Scientist: The target is Csm2, a CRISPR system Cms protein from Bacteroidota. Its sequence is: MEDLDKIHPEQLIKAAEDKGKALSKNLKTNQVRNFFSAVLSIKNKVELMGNDFKFNEIETELILLKPKLAYAAGRQTSVRPFKEFVDEALEALIKAKDKKKALENFFSLVESFVAYHKYHGGN

The starting design is a 64-residue minibinder: NNDPNDPNAPAEGRELARLFDELEALGLMDRALYDEVFREAMADGEFRRDVIKYVKEFLERRAQ

Predicted complex (target, then binder):
């Protein structure tokens, strides 16, 4: 079940590590640089909102992550498994009841992916 | 694809503007985001078509 707001931290970290390791050889993070930049921009906006969090303020930017990844995957097929991983997470985020918690877990998932991708020799 | 003579670019630009105008009217897109993404989309036809696809899907889902 796709409960990104309710996922246990251990399951979140395992998902990120497994994918980061699996993609360490074939994905170069510069192939999806625009995606990572967009995620960081969204994270910064959420942090600026603080206790005044409103999901609709960043909802369109979240949706626009999808075409950024589709574009990267269309240019380089090595991006497709990463696109599938992120699309699944984005759908779980959109369905989540606690949007702020789901967003925090989404940011943690992406950040952990990058860390484990690099740890397993990815560049 | 990114050909400046792409015959679909004017129609796709109008569609994109319509979608972005709707997002802005719903309070889901501010002018800064609108201008930034519109400029990027008009510079690259593949990206533009993907933006149109995903924004349409988003607006359709929201209407349900």
């Amino acid at each position: 079940m796709e409960d990104l707001d309710k996922i246990h931290p251990e399951q979140l970290i395992k998902a990120a590590e497994d994918k980061g390791k699996a993609l360490s050889k074939n994905l170069k993070t510069n192939q999806v640089r625009n995606f990572f930049s967009a995620v960081l921009s969204i994270k910064n906006k959420v942090e600026l909102m603080g206790n005044d969090f409103k999901f609709n303020e960043i909802e369109t930017e979240l949706i626009l992550l999808k075409p950024k990844l589709a574009y990267a995957a269309g240019r380089q097929t090595s991006v497709r498994p990463f696109k599938e991983f992120v699309d699944e997470a984005l759908e779980a985020l959109i369905k989540a009841k606690d949007k702020k918690k789901a967003l925090e877990n989404f940011f943690s998932l992406v950040e952990s992916f990058v860390a484990y991708h690099k740890y397993h020799g990815g560049n | 694809n990114n050909d400046p003579n792409d015959p679909n670019a004017p129609a796709e630009g109008r569609e994109l503007a319509r979608l972005f105008d709707e997002l802005e009217a719903l309070g889901l897109m501010d002018r800064a985001l609108y201008d930034e993404v519109f400029r990027e989309a008009m510079a690259d036809g593949e990206f533009r078509r993907d933006v149109i696809k995903y924004v349409k899907e988003f607006l359709e889902r929201r209407a349900q």

Where does it sit?

Colleague: On a helical surface where the target's Ile63, Leu64, Pro67 and Tyr71 lie among charged residues. The binder's third helix supplies most contacts. All structures and outcomes here are computed, with no experiment behind them.

Scientist: Suppose we change the binder's glutamate 24 to methionine, at a first-helix position with no stable target contact. What happens to binding?

Colleague: It is predicted to improve, and this design becomes the parent, the best so far and the basis for further replacements. Met24 has no stable contact either, so contacts don't explain the gain.

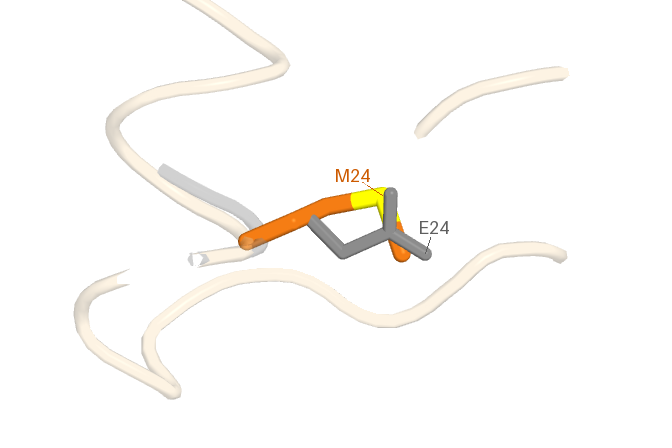
Glutamate 24 to methionine, with the old side chain gray and the new orange; target residues, blue in close-ups, are too distant to appear here. Throughout, dashed lines are the polar contacts of just the one model drawn; the text follows the consensus of the predictions, so the two can differ.

Scientist: What is your verdict on phenylalanine 58 to tyrosine: help, hindrance or neither? This third-helix ring rests against the target's Glu59 and Ile63.

Colleague: Neither, in the prediction, so the parent stands. Tyr58 keeps both contacts and hydrogen-bonds to Glu59, which may only repay the cost of taking its hydroxyl out of water.

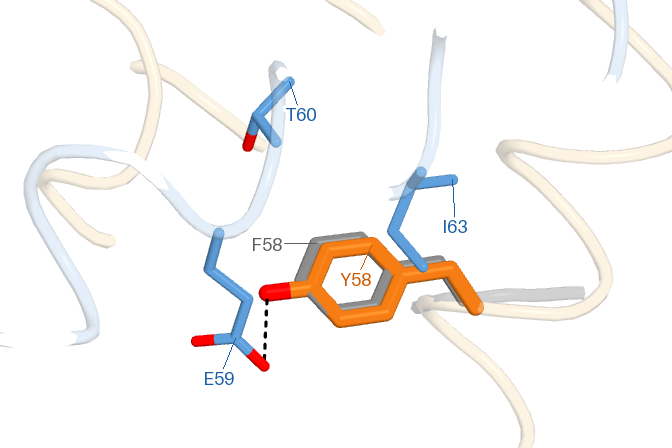
Phenylalanine 58 to tyrosine, with target Glu59, Thr60 and Ile63.

Scientist: Does phenylalanine 47 to tyrosine tend to improve or spoil binding? It lies in the third helix, against the target's Pro67, Lys68 and Tyr71.

Colleague: It tends to improve predicted binding, and Tyr47 joins the parent. Its partners are unchanged, so the reason is uncertain; perhaps a hydroxyl suits the partly polar surroundings while the ring preserves the packing.

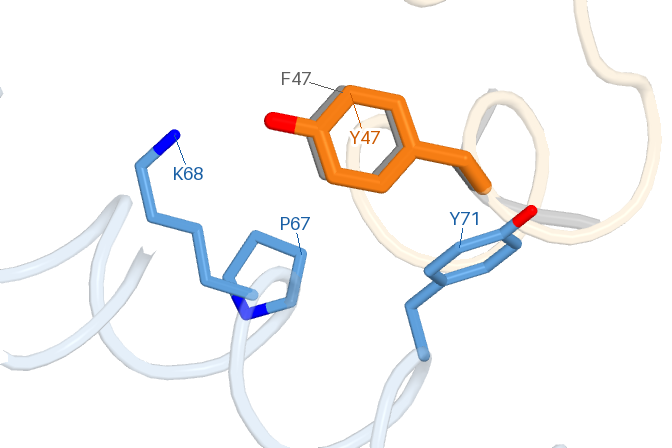
Phenylalanine 47 to tyrosine, with target Pro67, Lys68 and Tyr71.

Scientist: In the second helix, Leu33 touches the target's Thr60 and Glu61. Does leucine 33 to phenylalanine hold the target more firmly than the parent does?

Colleague: No, far less firmly, as modelled, so leucine stays. Phe33 also reaches target Leu64, but the binder shifts. Its Asp30 and Glu40 gain salt bridges to target Lys45 and Lys68, while its Val37 leaves target Leu64, its Asp50 leaves target Pro67, and its Asp44 loses a hydrogen bond to target Tyr71. The ring is probably too bulky for the original fit.

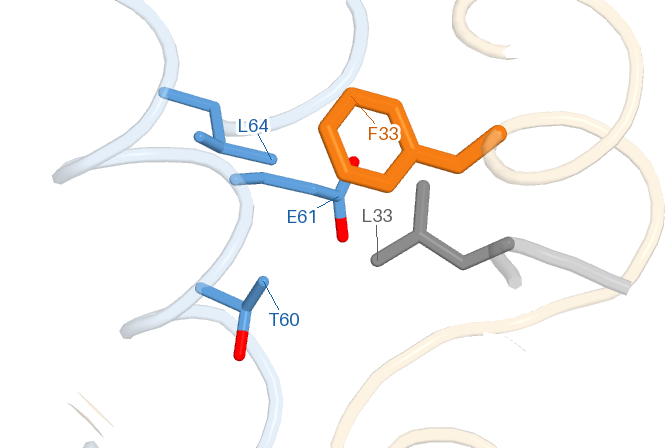
Leucine 33 to phenylalanine, with target Thr60, Glu61 and Leu64.

Scientist: How would you describe the impact of leucine 26 to valine, in the first helix and without lasting target contact?

Colleague: Negligible, by prediction, and it is not kept. Val26 also stays clear of the target. The binder's Arg62 loses a salt bridge to target Glu59, which suggests that bridge contributes little.

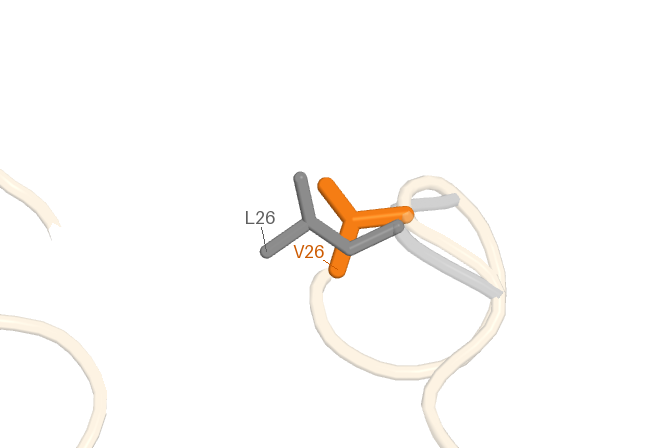
Leucine 26 to valine, with no target residue near enough to draw.

Scientist: Suppose we change proline 4 to serine, in a loop that doesn't steadily touch the target. What follows?

Colleague: Little change is expected, and proline remains. Ser4 finds no partner either, so any added flexibility probably matters little to the interface.

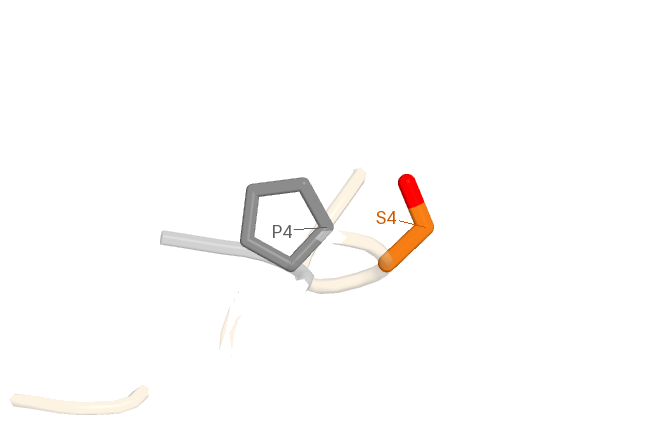
Proline 4 to serine, with no target residue in range.

Scientist: Arg61, in the third helix, forms a salt bridge with target Glu91 but sits near the similarly charged target Lys95. Is arginine 61 to tyrosine a help or a hindrance?

Colleague: Neither, really, as computed, so arginine stays. Tyr61 lies against the target's Ile94 and Lys95. New packing and relief from repulsion may offset the lost bridge.

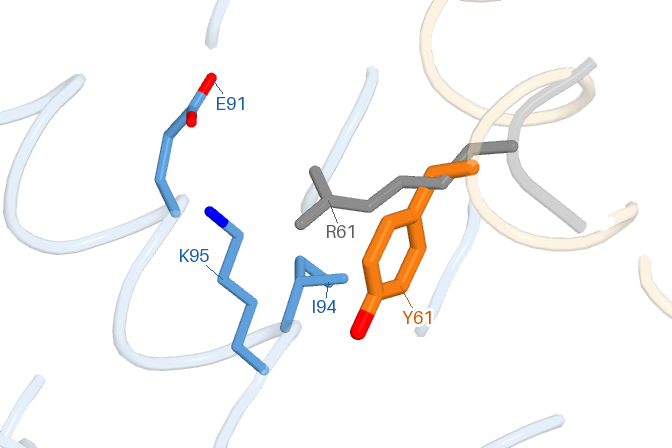
Arginine 61 to tyrosine, with target Glu91, Ile94 and Lys95.

Scientist: Gly45 begins the third helix and has no persistent target contact. Does glycine 45 to proline improve or spoil binding?

Colleague: It seems to do neither in the prediction, leaving the parent unchanged. Pro45 adds no contact, and a helix's first turn often accommodates proline, which may explain the tolerance.

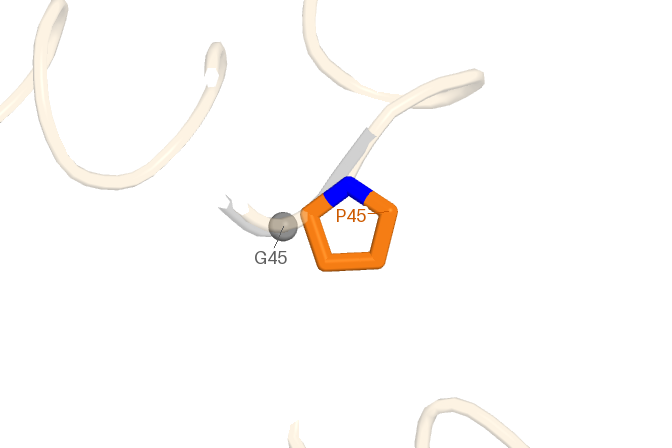
Glycine 45 to proline, with no target residue close enough to show.

Scientist: Next door, Glu46 forms a salt bridge with target Arg75. Does glutamate 46 to aspartate give a firmer hold?

Colleague: No, the modelled hold is about as firm, and glutamate stays. The shorter Asp46 gives up the bridge and rests on target Tyr71, apparently an even exchange.

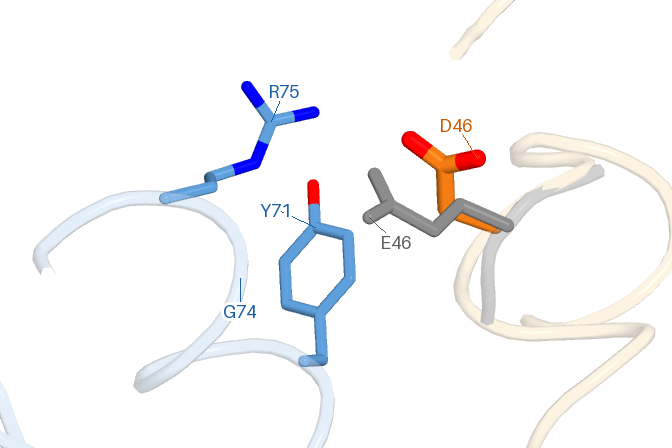
Glutamate 46 to aspartate, with target Tyr71, Gly74 and Arg75.

Scientist: What is the impact of aspartate 50 to leucine? This third-helix residue meets the target's Pro67 and Ala70.

Colleague: Positive, the prediction says, and Leu50 enters the parent. It keeps both contacts and adds target Tyr71. This patch is largely nonpolar, so leucine probably suits it better than a carboxylate, which is costly to shield from water.

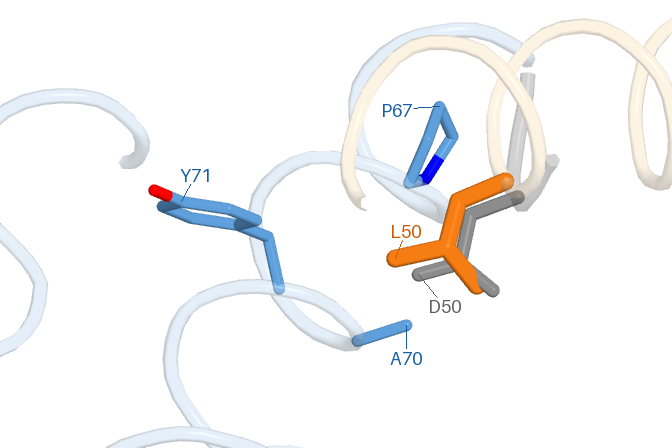
Aspartate 50 to leucine, with target Pro67, Ala70 and Tyr71.

Scientist: Suppose we change aspartate 35 to glutamate, at a second-helix position with no regular target partner. What happens?

Colleague: Probably little change in computed binding, so aspartate remains. Glu35 carries the same charge, and its extra length brings no contact.

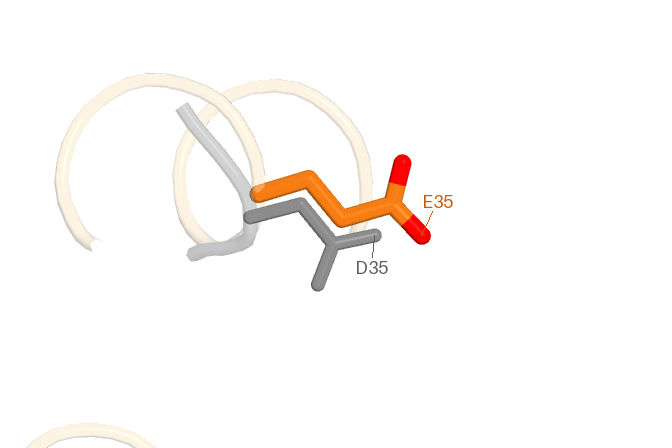
Aspartate 35 to glutamate, with no target residue nearby.

Scientist: The loop residue Asp44 touches target Tyr71 and hydrogen-bonds to it. What is your verdict on aspartate 44 to glycine?

Colleague: Neither help nor hindrance is predicted, and the parent stands. Gly44 loses those contacts, while the binder's Glu40 gains a salt bridge to target Lys68. Either that compensates, or the hydrogen bond is worth little.

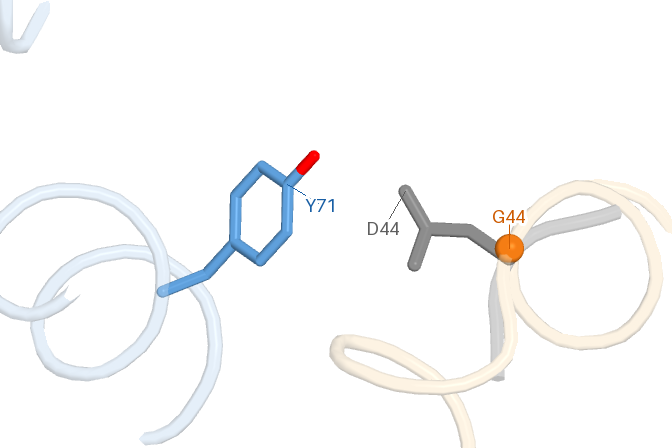
Aspartate 44 to glycine, with target Tyr71.

Scientist: Back at the ring against target Glu59 and Ile63, does phenylalanine 58 to leucine tend to improve or spoil binding?

Colleague: It seems to do neither, as modelled, so phenylalanine stays. Leu58 touches the same pair. Since tyrosine also fares similarly, this spot probably needs only a sizeable packing group, aromatic or not.

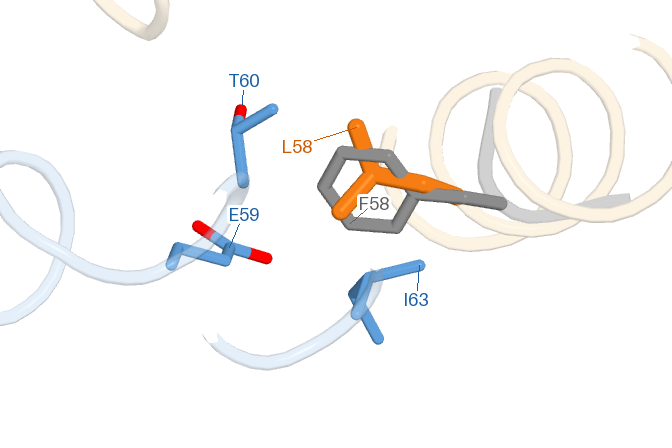
Phenylalanine 58 to leucine, with target Glu59, Thr60 and Ile63.

Scientist: Gly27, in the loop after the first helix, just grazes target Asn56. Does glycine 27 to isoleucine leave the target more firmly bound?

Colleague: No, far less firmly, according to the prediction, and glycine is retained. This design cannot be placed reliably on the target, so its contacts are unknown. The loop may need a backbone shape that glycine adopts easily and a branched residue resists.

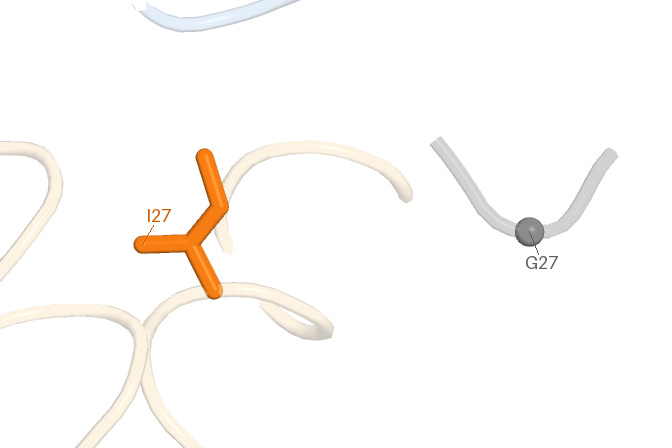
Glycine 27 to isoleucine, overlaid on the parent's pose, with no target residue near enough to draw.

Scientist: How would you describe the impact of leucine 23 to proline? This first-helix leucine only brushes target Thr60.

Colleague: Negative for predicted binding, so leucine stays. Pro23 has no stable target contact, although the binder's Leu33 gains contact with target Leu64 and its Glu40 bridges to target Lys68. Proline lacks the backbone hydrogen that a helix uses for bonding, so it probably disturbs the fold.

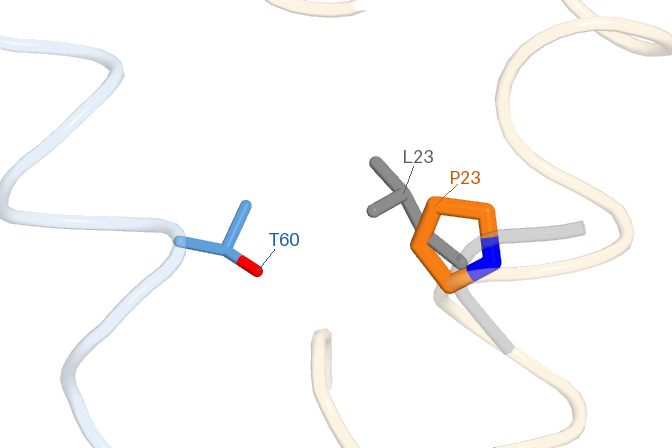
Leucine 23 to proline, with target Thr60.

Scientist: Suppose we change tyrosine 54 to phenylalanine, where the third helix covers the target's Lys66, Pro67 and Ala70. What happens to binding?

Colleague: Hardly any change is predicted, and tyrosine remains. Phe54 keeps Lys66 and Pro67 but loses Ala70, suggesting that the ring matters more than the hydroxyl.

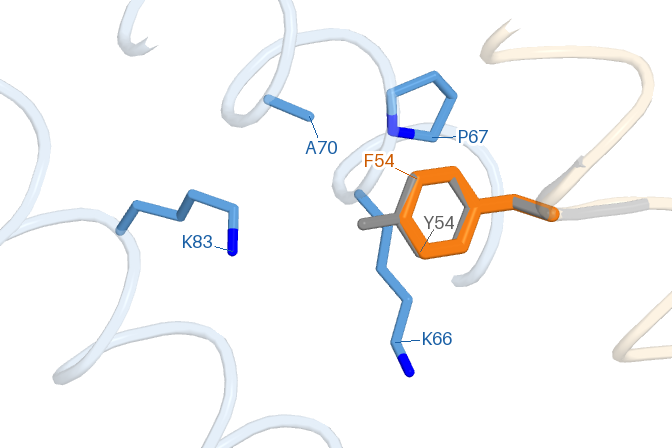
Tyrosine 54 to phenylalanine, with target Lys66, Pro67, Ala70 and Lys83.

Scientist: Which design is best overall?

Colleague: The one combining glutamate 24 to methionine, phenylalanine 47 to tyrosine and aspartate 50 to leucine. Its predicted binding is far better than the starting design's, and its interface is modelled with confidence. Its sequence is: NNDPNDPNAPAEGRELARLFDELMALGLMDRALYDEVFREAMADGEYRRLVIKYVKEFLERRAQ

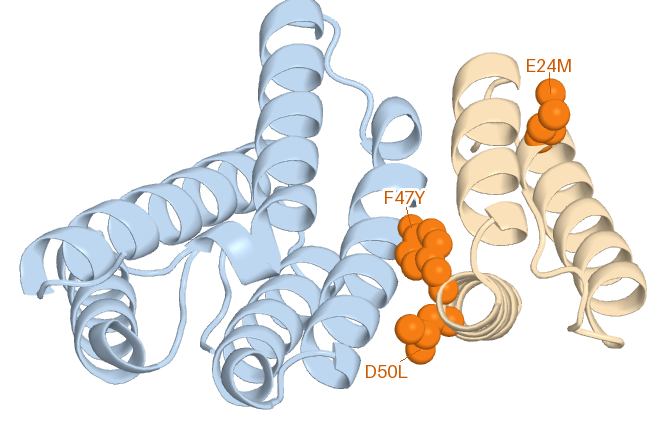
The final complex, with the target pale blue, the binder pale orange, and the changed side chains Met24, Tyr47 and Leu50 as orange spheres.

Scientist: What does this target want from a binder?

Colleague: The predictions favor a helix that covers the target's Pro67, Ala70 and Tyr71 with largely nonpolar side chains: tyrosine at binder position 47, leucine at 50, valine at 51 and an aromatic ring at 54. At 58, phenylalanine, tyrosine or leucine serves against target Ile63. Alongside, the binder's Leu28, Leu33 and Val37 cover target Asn56, Thr60, Glu61 and Leu64, though positions 28, 37 and 51 are untested. Methionine is favored at 24, for unclear reasons.

Individual polar contacts from binder positions 44, 46, 61 and 62 appear negotiable. The predictions argue against aspartate at 50, a bulky ring at 33, isoleucine for the loop glycine at 27, and proline within the first helix at 23. Extra salt bridges do not appear to rescue a disturbed fit.